# Fitting a nanobody to the strands of a DUF192 protein

The site posed a chemical problem: valines and prolines lay among acidic side chains and backbone groups, so a binder had to cover nonpolar surface while accommodating charge. The target was a DUF192 domain-containing protein from Halobacteria.

Target sequence: MPRIVHDGGGGDDADARVLATDVTVADSFLARARGLMFRRSFPDGSALVFPFDGAAPRTLHMVCVPFDIDAVWLRGGRVERVARLSAWTGLGRAAADVVIELPAGAADGVRAGDTVRVEDG

Starting nanobody: QLQLVESGGGLVQAGGSMRLSCAASRNIKDYIVGWHRQAPGKQRELVAKILFGFTNYADSVKGRFTISRDNTKNTVYLQMNSLKVEDTAVYYCAARNLSEVPYYWGQGTQVTVSS

Predicted structure:
Amino acid sequence: MPRIVHDGGGGDDADARVLATDVTVADSFLARARGLMFRRSFPDGSALVFPFDGAAPRTLHMVCVPFDIDAVWLRGGRVERVARLSAWTGLGRAAADVVIELPAGAADGVRAGDTVRVEDG
Amino acid sequence: QLQLVESGGGLVQAGGSMRLSCAASRNIKDYIVGWHRQAPGKQRELVAKILFGFTNYADSVKGRFTISRDNTKNTVYLQMNSLKVEDTAVYYCAARNLSEVPYYWGQGTQVTVSS
Repeated sequence: MPRIVHDGGGGDDADARVLATDVTVADSFLARARGLMFRRSFPDGSALVFPFDGAAPRTLHMVCVPFDIDAVWLRGGRVERVARLSAWTGLGRAAADVVIELPAGAADGVRAGDTVRVEDG
Repeated sequence: QLQLVESGGGLVQAGGSMRLSCAASRNIKDYIVGWHRQAPGKQRELVAKILFGFTNYADSVKGRFTISRDNTKNTVYLQMNSLKVEDTAVYYCAARNLSEVPYYWGQGTQVTVSS
């Protein structure tokens, strides 16, 4: 089963923490456009992963998203940015080749420069 | 480094079927793997990709092509049905682990669909 794993800084597996175990991959045009829009909730342990072919600025908006989320922008497996995005009005942007959306609180402790992996565990 | 080798291409009549294989030099269970194609005079375009159990297809091939993987053989397949002359191209296998920067490409296999 796919999972999202956060390694505390320095790349040492000893401090690894699982952020999500119910992972959905959104890599079609329609799936990317829809994202979390029109959902009533985002269950604990869930993640939505947006893979891209290369790194470029990726903007996340919270239009029609009625709950806060944690967002993680990755470049080559390293966190470029992590942010809490507010329901309806949140907006965030960073260079990324993978973007991960998580329930609010799930990325607590994740910092820029850390390693986050998407793997089949 | 990851090496990818495509096979299964060739000549087929329109309406026919063909299966391409992409053999990887190591385990690819955590890789996003895709098939791309490049017709003469055109830019390379994505055909299909698979990550874990999630698949994505170009609109032009939906319902006709199926991507699948066999992790025990480190191989990804593209089953191509109801082939059209427009499907004629060199087909390339490509792979990337989402936790890494390098994107790996095969050398390509020619698919020719005759009317």

Structures and changes in binding alike came from computer prediction, not from laboratory measurement. Each round was compared with the parent, the best design up to that point. Numbering ran sequentially along each chain rather than following an antibody scheme.

## The V25 strand and the G76 loop

Round 1 combined F54→V in the binder's CDR2 loop with S99→Q in CDR3, and predicted affinity fell sharply. F54 had rested on the target's T24 and V25, while S99 had grazed its G76, G77, V116, R117 and V118. The variant could not be placed reliably, and this round alone could not separate the edits.

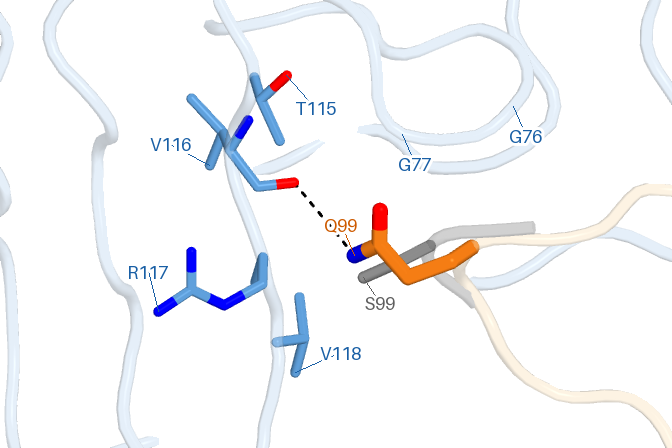
S99→Q, with the old side chain gray, the new one orange, and target residues including G76, G77 and V118 blue. Only one of the repeated predictions is pictured each time, with dashes for its possible hydrogen bonds; the text goes by what most predictions agree on, which may be fewer bonds.

In round 2, S99→Y was disfavored by the calculation. The tyrosine lay against the target's L74, G76, G77 and V98 and hydrogen-bonded to its V118 backbone, while the binder's R96 switched its salt bridge from target D97 to D53. That rearrangement may have cost more than the added contacts were worth.

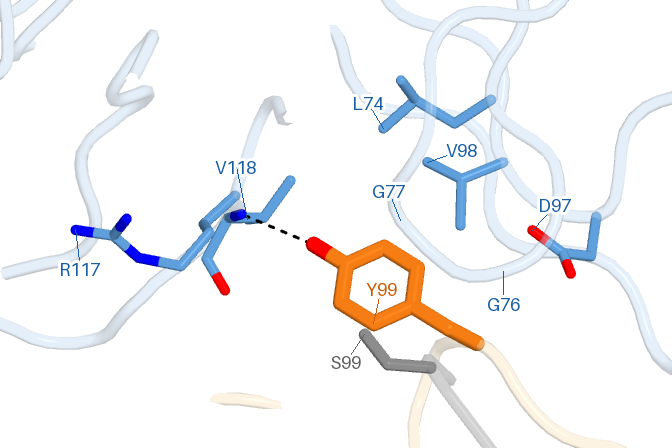
S99→Y near target L74, G76, V98 and V118, with the old binder laid onto the new pose.

Round 3 made F54→V alone, and predicted affinity decreased. Valine still met target V25 but lost T24, probably for lack of reach. Since the drop was smaller than in round 1, the glutamine there had apparently added a penalty of its own.

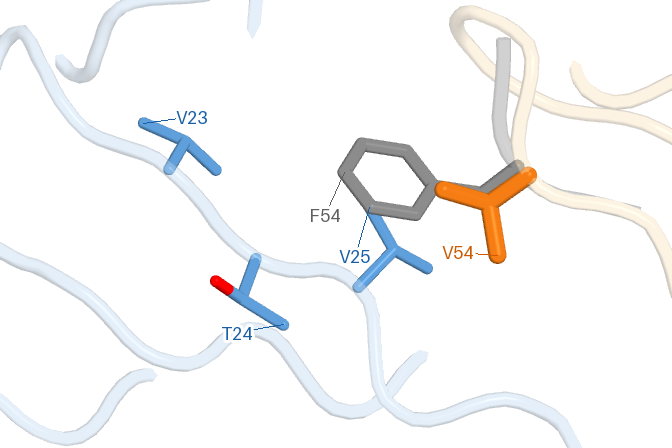
F54→V beside target V23, T24 and V25.

## The patch between P2 and D120

Round 4 tried F52→V in CDR2, which was far inferior by the score. The binder's phenyl ring had spanned target P2, V118, E119 and D120, where strands from the two ends of the chain met. Valine gave no dependable model of the complex and was presumably too short to cover the patch.

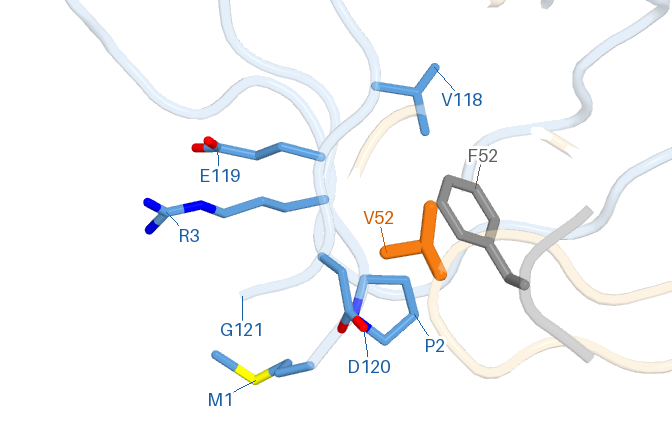
Binder F52→V among target P2, V118, E119 and D120.

With F52→M in round 5, predicted affinity fell steeply. Methionine offered a longer, flexible nonpolar chain, yet the binder's position became uncertain. Hydrophobicity alone seemed a poor substitute for a flat, rigid ring.

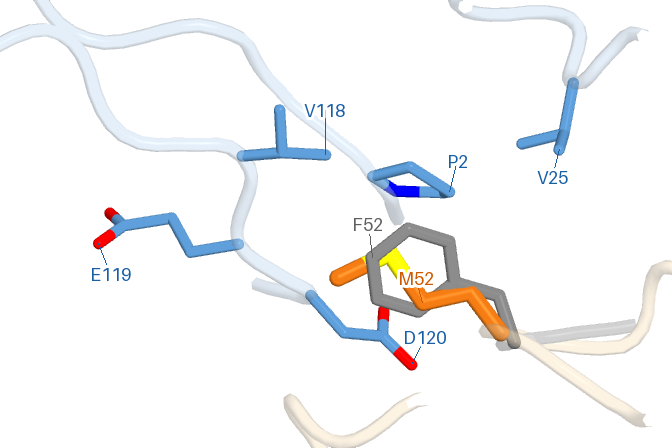
Binder F52→M near target P2, V25, V118 and D120.

Round 6 paired F52→L with F54→W, and the calculation strongly disfavored the result. The side chain facing target P2 shrank while the one facing V25 grew. Without a trustworthy structure, the contacts could not show which edit mattered.

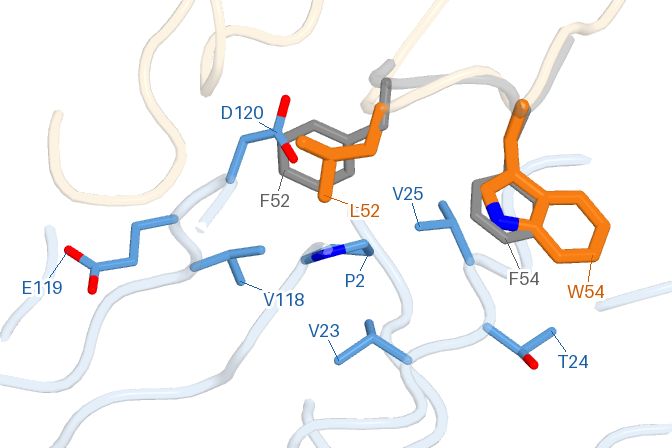
Binder F52→L and F54→W with target P2, T24, V25 and V118.

For F52→T, in round 7, predicted affinity decreased greatly. No reliable binding arrangement emerged. Threonine, as short as valine and more polar, probably left the surface around target P2 and V118 poorly covered.

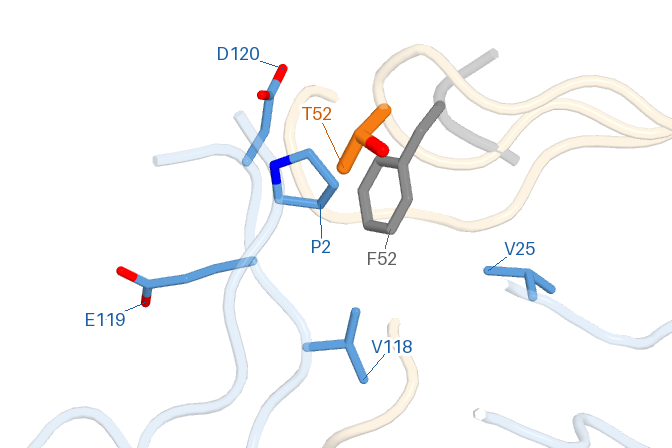
Binder F52→T facing target P2, V118, E119 and D120.

## Around G76 and the E119 strand

Round 8 introduced E100→H in CDR3, and the variant was inferior by the score. The glutamate had only brushed target G76, and histidine held no consistent contact. A negative charge was removed, but such sparse contacts did not explain the loss.

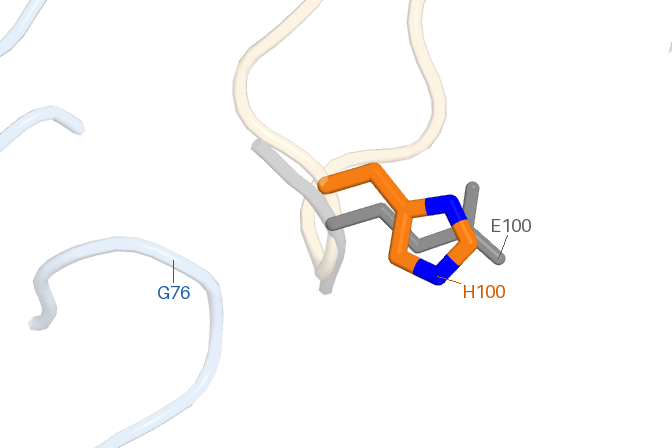
E100→H near target G76.

In round 9, D30→F in CDR1 was heavily disfavored by the calculation. D30 had leaned on target E119 and hydrogen-bonded to the backbone of D120. A phenyl ring could form no such bond and might have crowded the strand, though the modelled complex was too uncertain to tell.

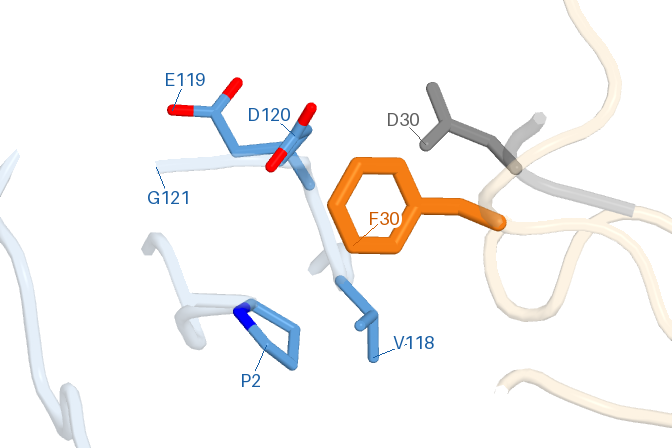
D30→F beside target P2, E119, D120 and G121.

Round 10 tested D30→L, and predicted affinity fell a long way. Leucine was closer to aspartate in shape, but the binder again lacked a convincing placement. This suggested that polarity beside target D120 mattered, beyond size alone.

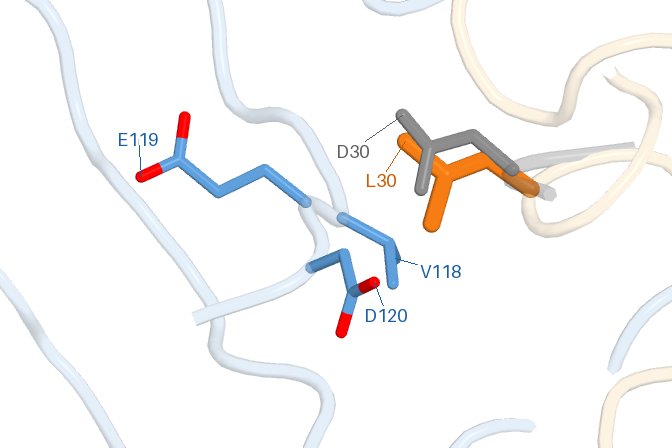
D30→L alongside target V118, E119 and D120.

## D53, P51 and their surroundings

Round 11 made Y103→K in CDR3, and predicted affinity rose. Tyrosine had simply rested against target D53, whereas lysine formed a salt bridge with it. A flexible, positive side chain plausibly suited this acidic loop residue better, and K103 was carried forward.

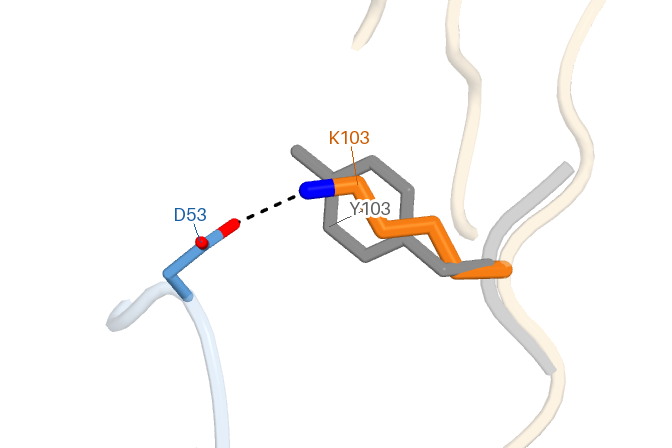
Y103→K opposite target D53.

Round 12 combined D30→K with L98→V in CDR3, a pair far inferior by the score. L98 had covered target P51, V98 and V118, and the variant yielded no credible complex. Either a shorter nonpolar side chain or the loss of D30's contacts with target E119 and D120 could have been responsible.

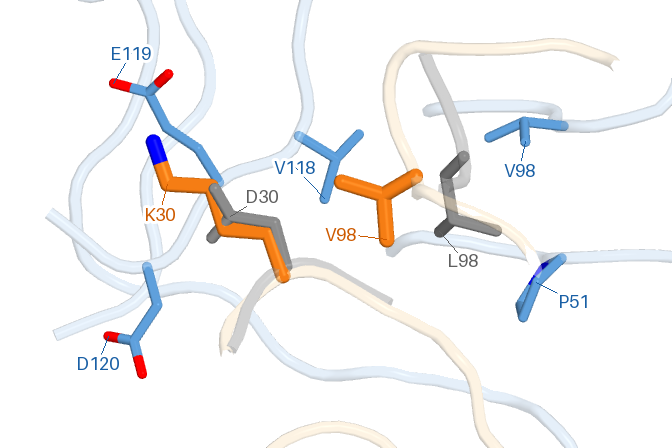
L98→V and D30→K laid onto the earlier design's pose, near target P51, V98, V118 and D120.

In round 13, the calculation favored I32→L in CDR1. Both isomers touched target P51, so the explanation may have lain elsewhere. Binder L46 and K49 gained contact with target F29, and K49 hydrogen-bonded to target S28, giving up a salt bridge with D27 but escaping the like charge of R32. Binder N56 lost its contact with S28. The gain perhaps reflected this resettling, and L32 joined the parent.

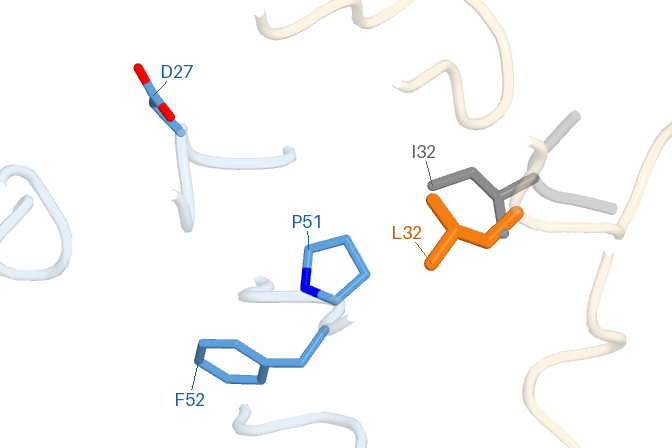
I32→L near target D27, P51 and F52.

Round 14 brought R96→Y together with E100→H, and predicted affinity decreased sharply. In CDR3, R96 had formed a salt bridge with target D97 and hydrogen bonds to the backbone of target F52 and D97. Tyrosine could not supply that charge, but no reliable structure resulted, and E100→H had already been disfavored alone.

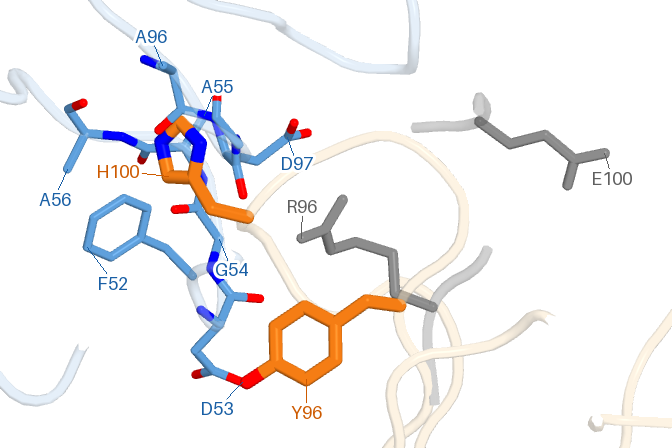
R96→Y and E100→H laid onto the earlier design's pose, near target F52, D53 and D97.

## The V25 and R117 strands

Round 15 joined F54→W with S99→N, and predicted affinity increased. Tryptophan kept target V25 and reached D27 instead of T24. Where serine had made only glancing contact, asparagine lay against target R117 and hydrogen-bonded to the V118 backbone. Binder N56 also gained a hydrogen bond to target D27, while L32, L46 and K49 lost contacts with target P51, F29 and S28, respectively. The broader ring, the short amide or both may have helped, and both edits were carried forward.

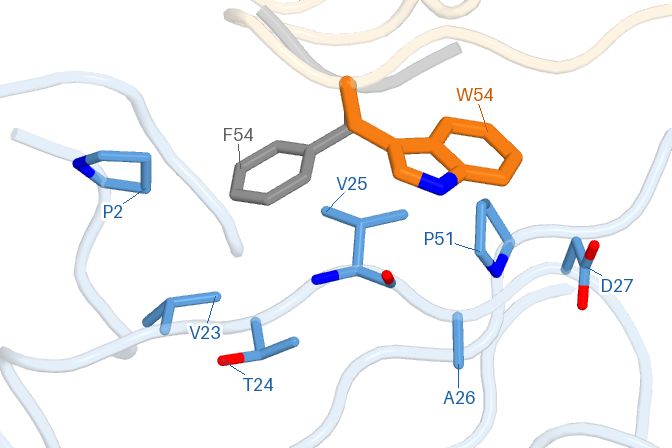
F54→W beside target T24, V25, A26 and D27.

Round 16 tried W54→V with N99→D, which the calculation strongly disfavored. Valine retained only target V25. Aspartate stayed against target R117 but lost the bond to V118, perhaps because it lacked asparagine's side-chain hydrogen donor. Binder K29 and D30 also lost their bonds to the target's D120 backbone, and restored contacts at binder L32, L46 and K49 did not compensate.

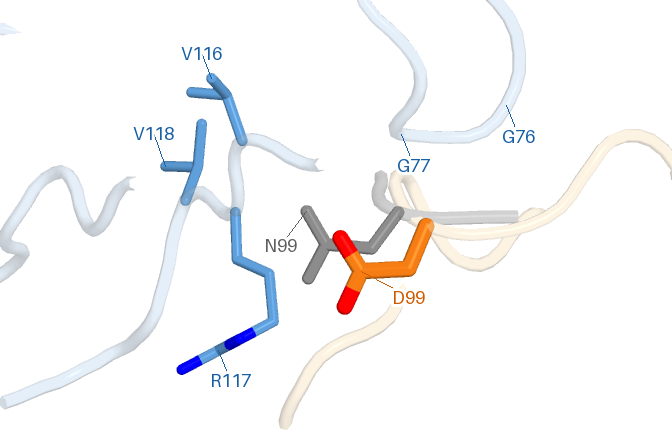
N99→D near target V116, R117 and V118.

With N99→I in round 17, predicted affinity fell drastically. The complex could no longer be modelled with confidence. The branched, nonpolar side chain probably fitted badly where asparagine had met target R117 and the V118 backbone.

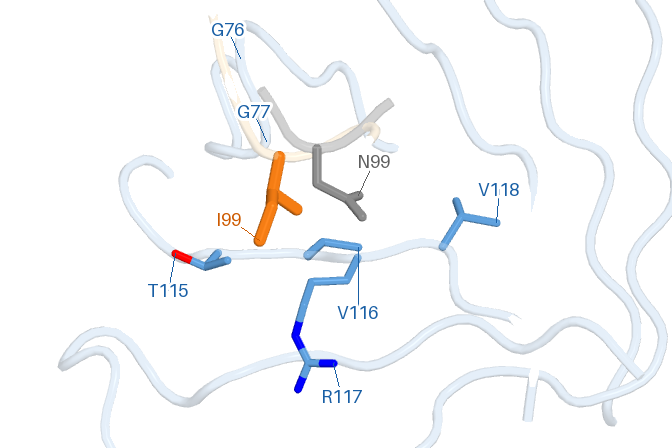
N99→I among target G76, G77, R117 and V118.

## CDR2 and the P2 patch

Round 18 made G53→D in the binder's CDR2, and predicted affinity was essentially unchanged. Neither residue maintained contact with the target, so the added charge presumably stayed in solvent. The parent kept its glycine.

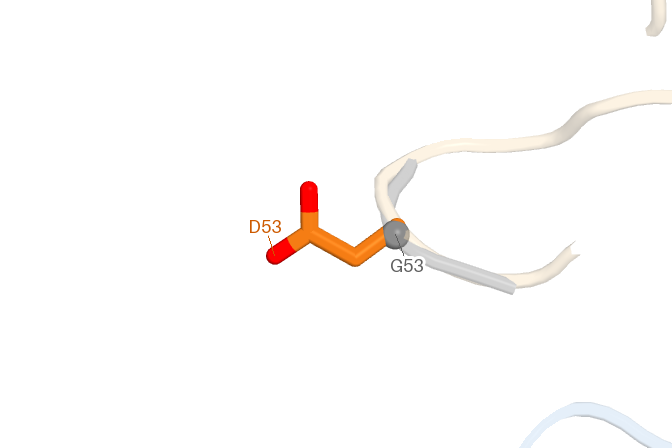
Binder G53→D, with no target residue close enough to draw.

In round 19, F52→L was inferior by the score. Leucine held target P2 and D120 but lost V118 and E119. Binder K29 and D30 lost their bonds to the D120 backbone, and D30 left E119 and sat near D120's like charge, although binder L46 and K49 regained target F29 and S28. The ring therefore seemed to help seat CDR1 as well. The same L52 and W54 pair had been unplaceable in round 6, suggesting that the other retained edits cushioned the loss here.

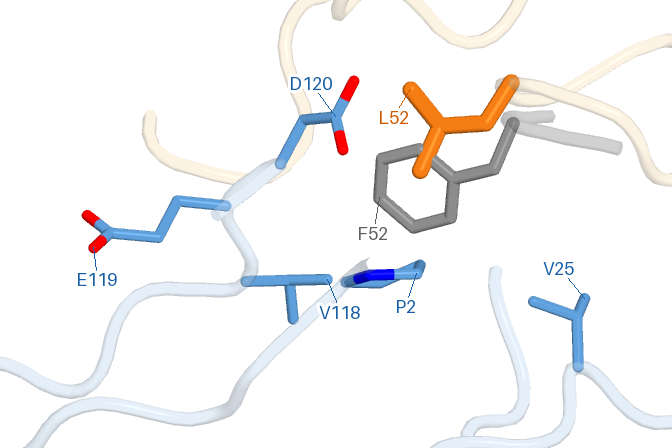
Binder F52→L beside target P2, V118, E119 and D120.

## The whole interface

The best design was the round 15 variant, carrying I32→L, F54→W, S99→N and Y103→K. Its predicted affinity was far above that of the start, and its interface was modelled with confidence.

Final sequence: QLQLVESGGGLVQAGGSMRLSCAASRNIKDYLVGWHRQAPGKQRELVAKILFGWTNYADSVKGRFTISRDNTKNTVYLQMNSLKVEDTAVYYCAARNLNEVPKYWGQGTQVTVSS

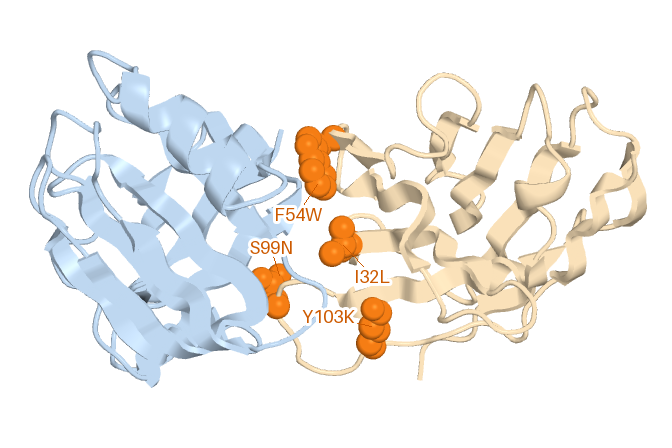
The final complex, with the target pale blue, the binder pale orange and side chains differing from the start as orange spheres.

The predictions favored a binder with nonpolar contacts bordered by specific polar ones. Phenylalanine at 52 covered target P2 and V118, an aromatic ring at 54 lay over V25, and L51 and L98 completed the nonpolar surface. Leucine was preferred to isoleucine at 32. Binder K29 and D30 bonded to the target's D120 backbone, N99 to its V118 backbone and N56 to its D27, while positive R96 and K103 paired with target D97 and D53.

The calculation disfavored every nonaromatic replacement tried at binder position 52, valine at 54, nonpolar residues at 30, histidine at 100, and tyrosine or isoleucine at 99. What it favored for this target was rings on the nonpolar patches, polar partners along the strand backbone, and positive charges within reach of target D53 and D97.